# Editing a nanobody against a Rhodococcus SnoaL-like protein

The target, a SnoaL-like domain-containing protein from an unclassified Rhodococcus: MMTVPSSVTRLEAAINSHNAEEIAACFSLDYVSEVPQYPVRNFIGRETVERNWTKLLARTPDLRARVLRSAINGGEVWSEWEMEGSTTDGAPAVIAGPVIWRTDADGLISWARFYLDPVTSDPTPLP

The starting nanobody: EVQLVESGGGLVQAGGSLRLSCVASGISVRTSALAWYRQPPGNERDWVATILLGLTGYADSVKGRFTVSRDNAKNTLYLQMNSLEPEDTATYYCWDPRRNIWGQGTLVTVSS

The site spanned target strand residues V32, S33, E34, R102, S110 and W111, loop residues L29, D30 and N42 to G45, and helical P39. At the start, the binder's framework met target D30 through Y37 and W47, CDR2 lay against N42 and I44, and CDR3 reached R102, W111 and R113. Numbering is sequential along each chain, not an antibody scheme.

All structures and outcomes here were computed, with no assay behind them. Edits are to the binder, and each design was compared with the reference, the best design up to that point.

## Design 1: G54E and G57M

In CDR2, G54 had no steady contact and G57 only grazed target I44. The edited design came out ahead in the prediction and became the reference. M57 packed against target I44 and G45, while E54 made no steady contact. Added nonpolar contact from methionine is the likelier explanation, though the edits were not separated.

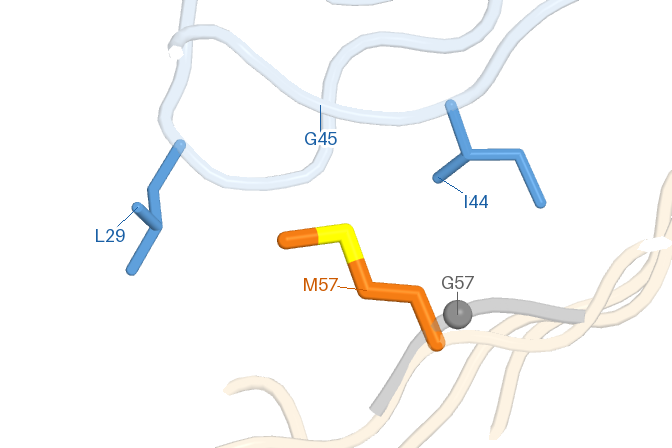
G57M near target L29, I44 and G45, with the old side chain gray, the new orange and target residues blue. These views use one predicted model apiece and draw its polar contacts as dashes; some don't hold up in repeat predictions, and the text doesn't count them.

## Design 2: L52E and R99Y

L52 in CDR2 rested on target N42, and R99 in CDR3 brushed R102. The pair was computed to be strongly unfavorable and was dropped. No reliable pose emerged. A carboxylate may be poorly suited to leucine's place near target E34, but Y99 could also be responsible.

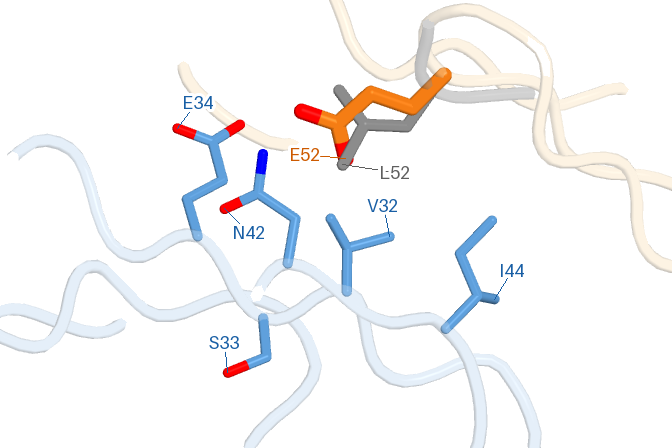
L52E overlaid on the reference pose, near target V32, E34, N42 and I44.

## Design 3: L52I and R99F

The same residues, touching target N42 and R102, both received hydrophobic replacements. By the model, this design was far less likely to bind. It could not be placed with confidence, so contacts offered no explanation. Like design 2, it combined loss of L52 with an aromatic residue at 99.

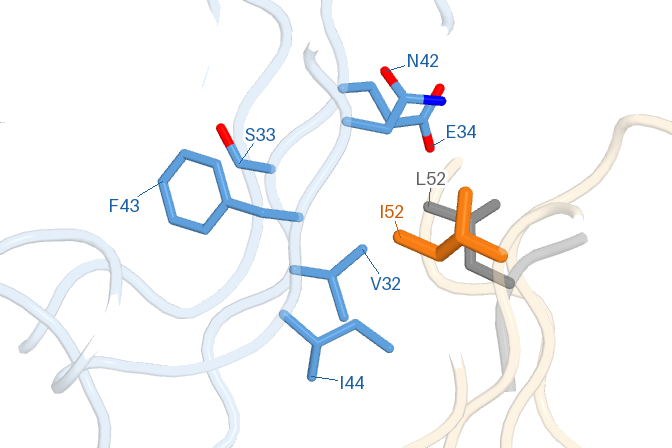
L52I near target V32, E34, N42 and I44.

## Design 4: P97Y and R98A

In CDR3, P97 lightly touched target V32, R102 and W111. R98 made a backbone hydrogen bond to R102 and packed on W111 and R113, close to the latter's positive charge. These edits were predicted to boost binding greatly, and both entered the reference.

Y97 hydrogen-bonded to the side chain and backbone of target D30 and packed against D30, V32 and W111. A98 kept the R102 bond and W111 contact, and binder A33 now reached V32. Both the tyrosine's mix of polar and aromatic contacts and the relief of charge repulsion may have helped.

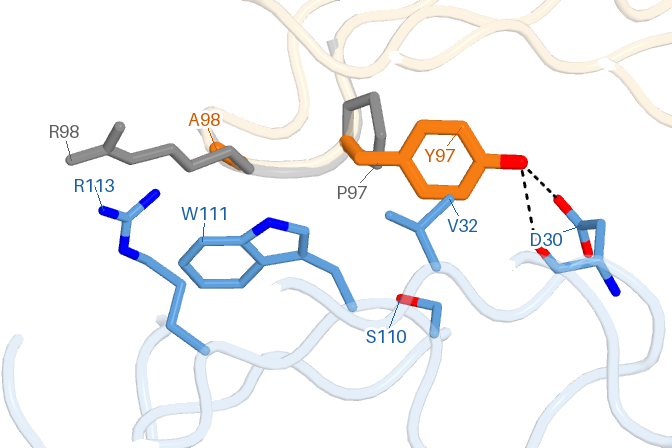
P97Y and R98A near target D30, V32, W111 and R113.

## Design 5: L52I and R99N

L52 now lay against target E34 and N42, while R99 still skimmed R102. This design came out behind in the prediction and was set aside. I52 packed on V32 and I44 instead, N99 remained peripheral, and binder Y97 gained contact with S110. Isoleucine branches closer to the backbone than leucine, which may have cost it the original contacts.

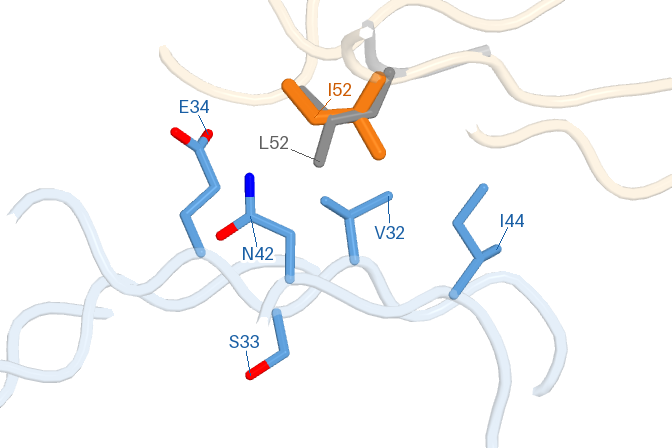
L52I beside target V32, E34, N42 and I44.

## Design 6: L52M and N100I

L52 contacted target E34 and N42, and N100 in CDR3 leaned on R102. The edits were expected to reduce affinity and were not kept. M52 spread across V32, E34, N42, F43 and I44, and I100 stayed on R102, but binder Y97 lost its bond to the D30 backbone. Broader packing may not have repaid that loss, or a nonpolar residue may have suited R102 less well.

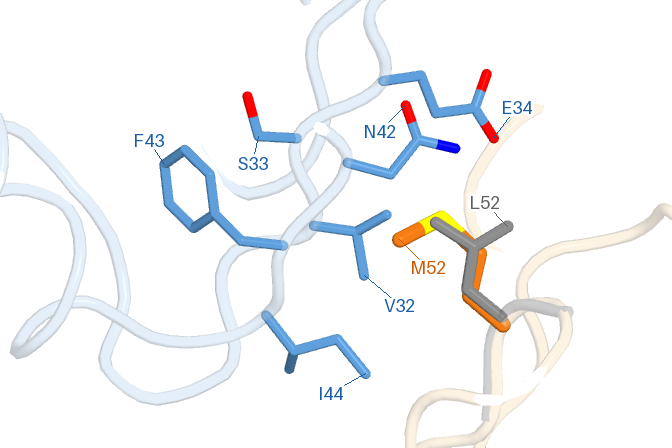
L52M among target V32, E34, N42, F43 and I44.

## Design 7: T56Y and M57D

In CDR2, T56 just reached target I44, and M57 covered I44 and G45. The result was computed to be unfavorable, leaving the reference unchanged. Y56 added no real packing, and D57 held only I44. A short, charged side chain probably covered this patch less well than methionine.

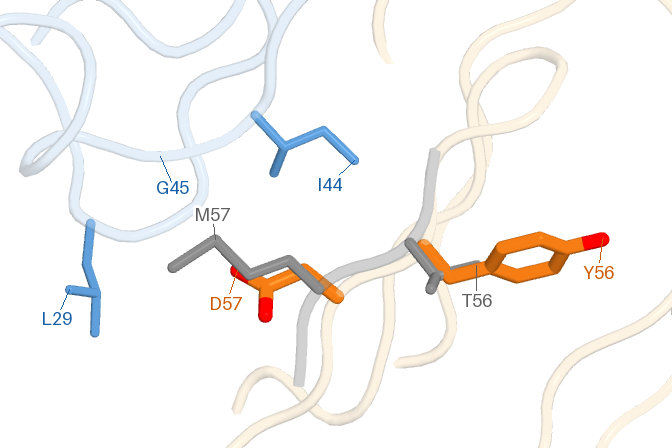
T56Y and M57D near target L29, I44 and G45.

## Design 8: L52T and A98P

L52 packed against target E34 and N42; A98 bonded through the backbone to R102 and touched W111. The design fell far behind in the prediction, without a dependable pose. Threonine's shorter reach or proline's rigidity could have been the cause, and this pair could not distinguish them.

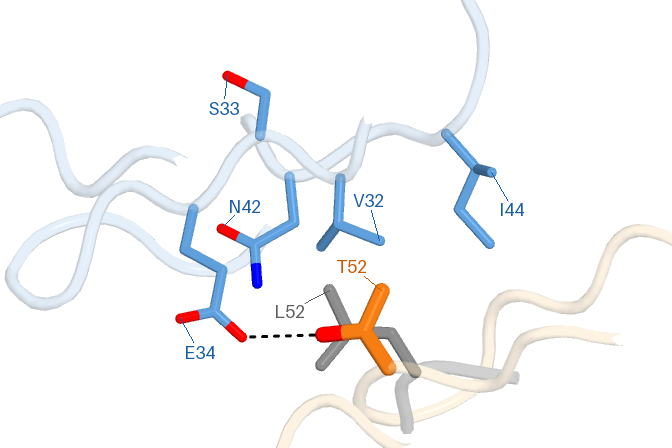
L52T near target V32, E34, N42 and I44.

## Design 9: L53D and N100D

L53 in CDR2 made only glancing contact with target N42, and N100 lay on R102. The two aspartates were expected to enhance affinity and were carried forward. D53 formed a hydrogen bond to N42, D100 stayed against R102, and binder L52 gained I44. An acceptor suits asparagine's amide, and a negative charge plausibly suits arginine, although no salt bridge was seen. Either edit could account for the gain.

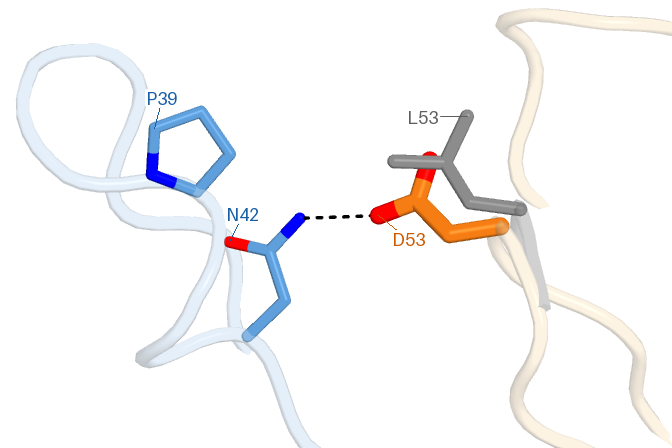
L53D near target P39 and N42.

## Design 10: M57K and Y97T

M57 covered target I44 and G45, while Y97 held D30 by hydrogen bonding and packed on V32 and W111. The model made this design much less likely to bind, and it was discarded. K57 lost G45, and T97 kept V32 and W111 but lost D30 entirely. Threonine's hydroxyl presumably could not reach as far as tyrosine's.

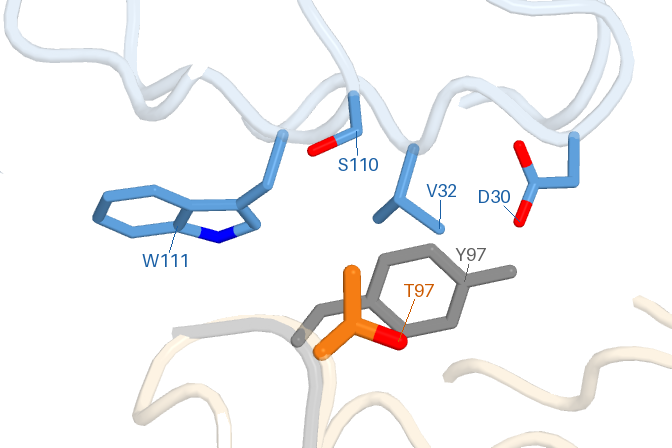
Y97T near target D30, V32 and W111.

## Design 11: L52N and A98P

L52 sat on target N42 and I44, and A98 met R102 and W111. A large drop in binding was predicted, and no trustworthy pose was found. As in design 8, a polar residue at 52 came with proline at 98, leaving the cause unresolved.

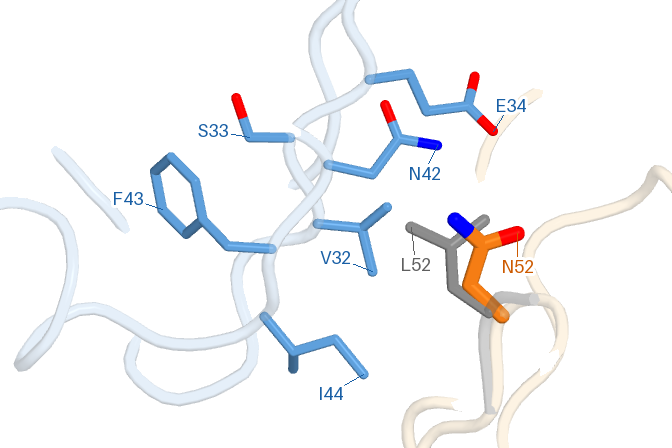
L52N overlaid on the reference pose, near target V32, E34, N42 and I44.

## Design 12: Y97D and R99S

Y97 engaged target D30, V32 and W111, whereas R99 hardly met R102. This combination was computed to be highly unfavorable. The pose was too uncertain to interpret, but aspartate would remove the aromatic ring and bring a like charge toward D30.

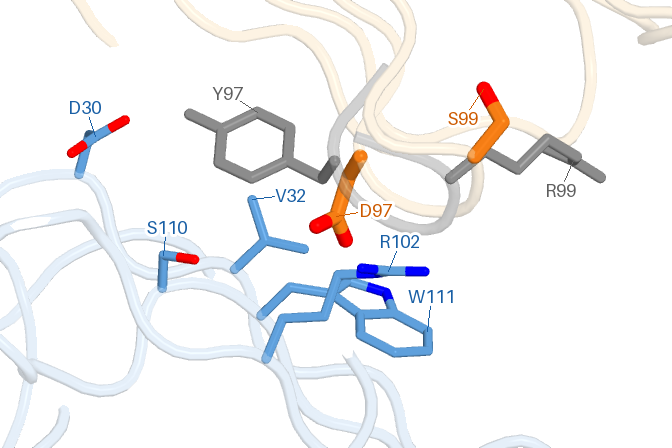
Y97D and R99S overlaid on the reference pose, near target D30, V32, R102 and W111.

## Design 13: A98P and R99K

A98 supplied the backbone bond to target R102 and touched W111, with R99 at the edge of R102. The design came out about level in the prediction, so the reference stayed. P98 preserved both contacts, and K99 remained marginal. Proline thus appeared tolerable here, which pointed to position 52 as the likelier problem in designs 8 and 11.

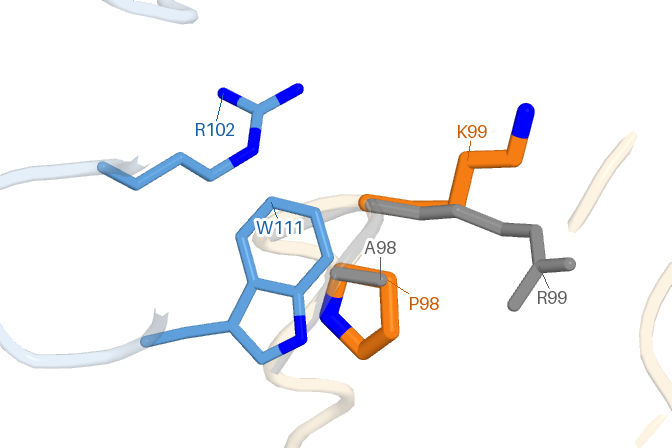
A98P and R99K near target R102 and W111.

## Design 14: T50D and A98I

T50 in CDR2 packed on target I44, and A98 on W111 beside its R102 bond. These edits were predicted to diminish binding sharply, and no credible pose remained. A charge against nonpolar I44 could be costly, as could branching near the backbone at 98. Size alone seemed a weaker explanation, since arginine had fitted there.

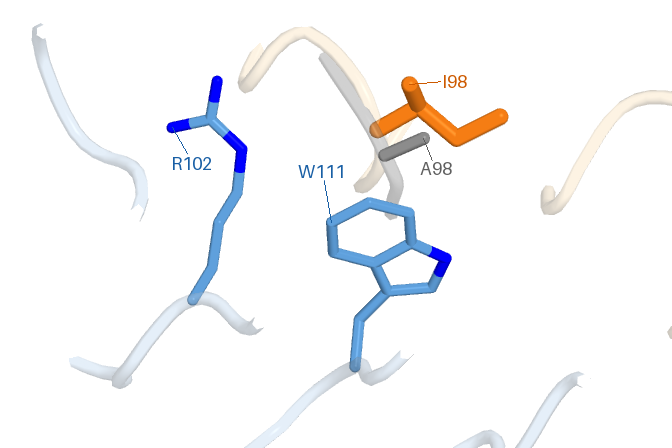
A98I overlaid on the reference pose, near target R102 and W111.

## Design 15: L55G and Y97F

L55 in CDR2 lay on target F43 and I44, and Y97 bonded to D30. The design ended well behind the reference in the prediction, with its placement uncertain. Phenylalanine lacks tyrosine's hydroxyl and glycine has no side chain to pack, so either loss might have mattered.

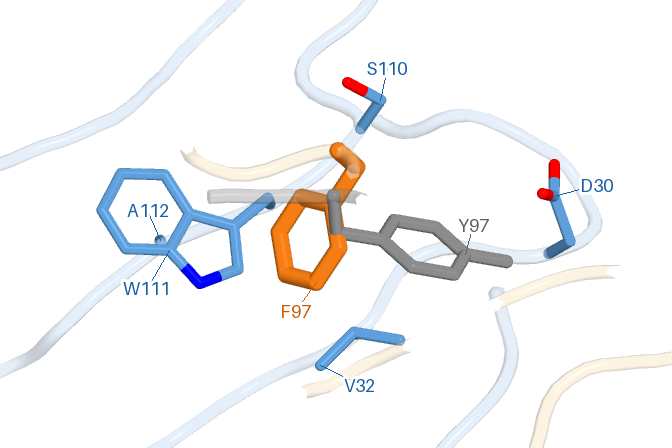
Y97F overlaid on the reference pose, near target D30, V32 and W111.

## Design 16: L52S and L55I

L52 touched target N42 and I44, and L55 touched F43 and I44. The pair was expected to reduce affinity and was not adopted. S52 retained only I44, while I55 traded F43 for N42. Thinner nonpolar coverage of this target loop was a plausible cause.

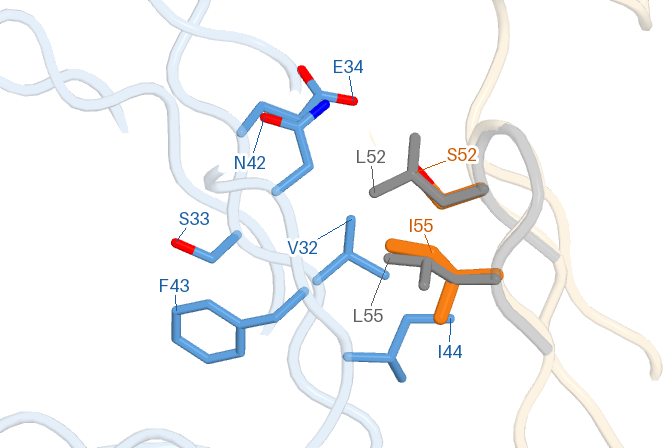
L52S and L55I near target N42, F43 and I44.

## Design 17: L55I and Y97H

L55 packed against target F43 and I44, and Y97 against D30, V32 and W111. By the model, binding became far less likely. I55 again exchanged F43 for N42. H97 kept the packing partners but made no hydrogen bond to D30. Since L55I also appeared in the milder setback of design 16, the missing bonds were the stronger suspect.

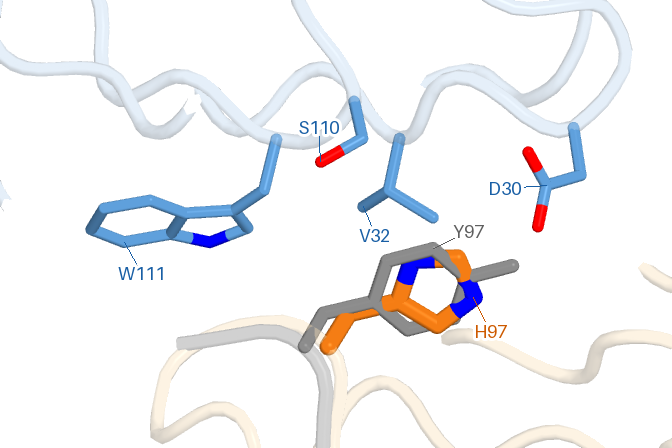
Y97H near target D30, V32 and W111.

## The final design

Design 9 was the best overall, far ahead of the start in the prediction and with a confidently modelled interface. It carried L53D, G54E, G57M, P97Y, R98A and N100D.

Its sequence: EVQLVESGGGLVQAGGSLRLSCVASGISVRTSALAWYRQPPGNERDWVATILDELTMYADSVKGRFTVSRDNAKNTLYLQMNSLEPEDTATYYCWDYARDIWGQGTLVTVSS

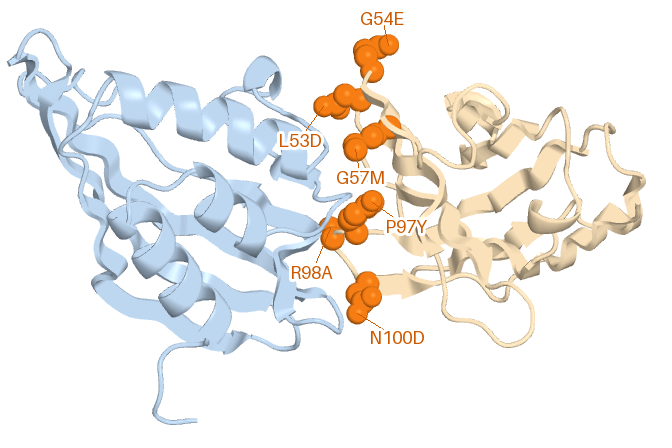
The final complex, with the target pale blue, the binder pale orange and side chains that differ from the start as orange spheres.

## What this target wants

The predictions favor tyrosine at binder position 97, bonding to target D30 while packing on V32 and W111. Every design that replaced it fell far behind, though always with a second edit. Binder Y37, W47 and A33 supported this region, but were never varied. At 98, the predictions favor alanine or proline, keeping the backbone bond to target R102 without a positive charge near R113.

Along target N42 to G45, they favor leucines at binder 52 and 55, methionine at 57 and the original T50. Even conservative replacements of the leucines appeared only in losing designs. Aspartates at 53 and 100, facing target N42 and R102, were favorable as a pair, while binder 54, 56 and 99 made little contact.

The changes to avoid, on these predictions, are charges against target I44, aromatic residues at 99 or isoleucine at 98 (both only suspects), and above all anything that costs Y97 its hydrogen bonds to D30.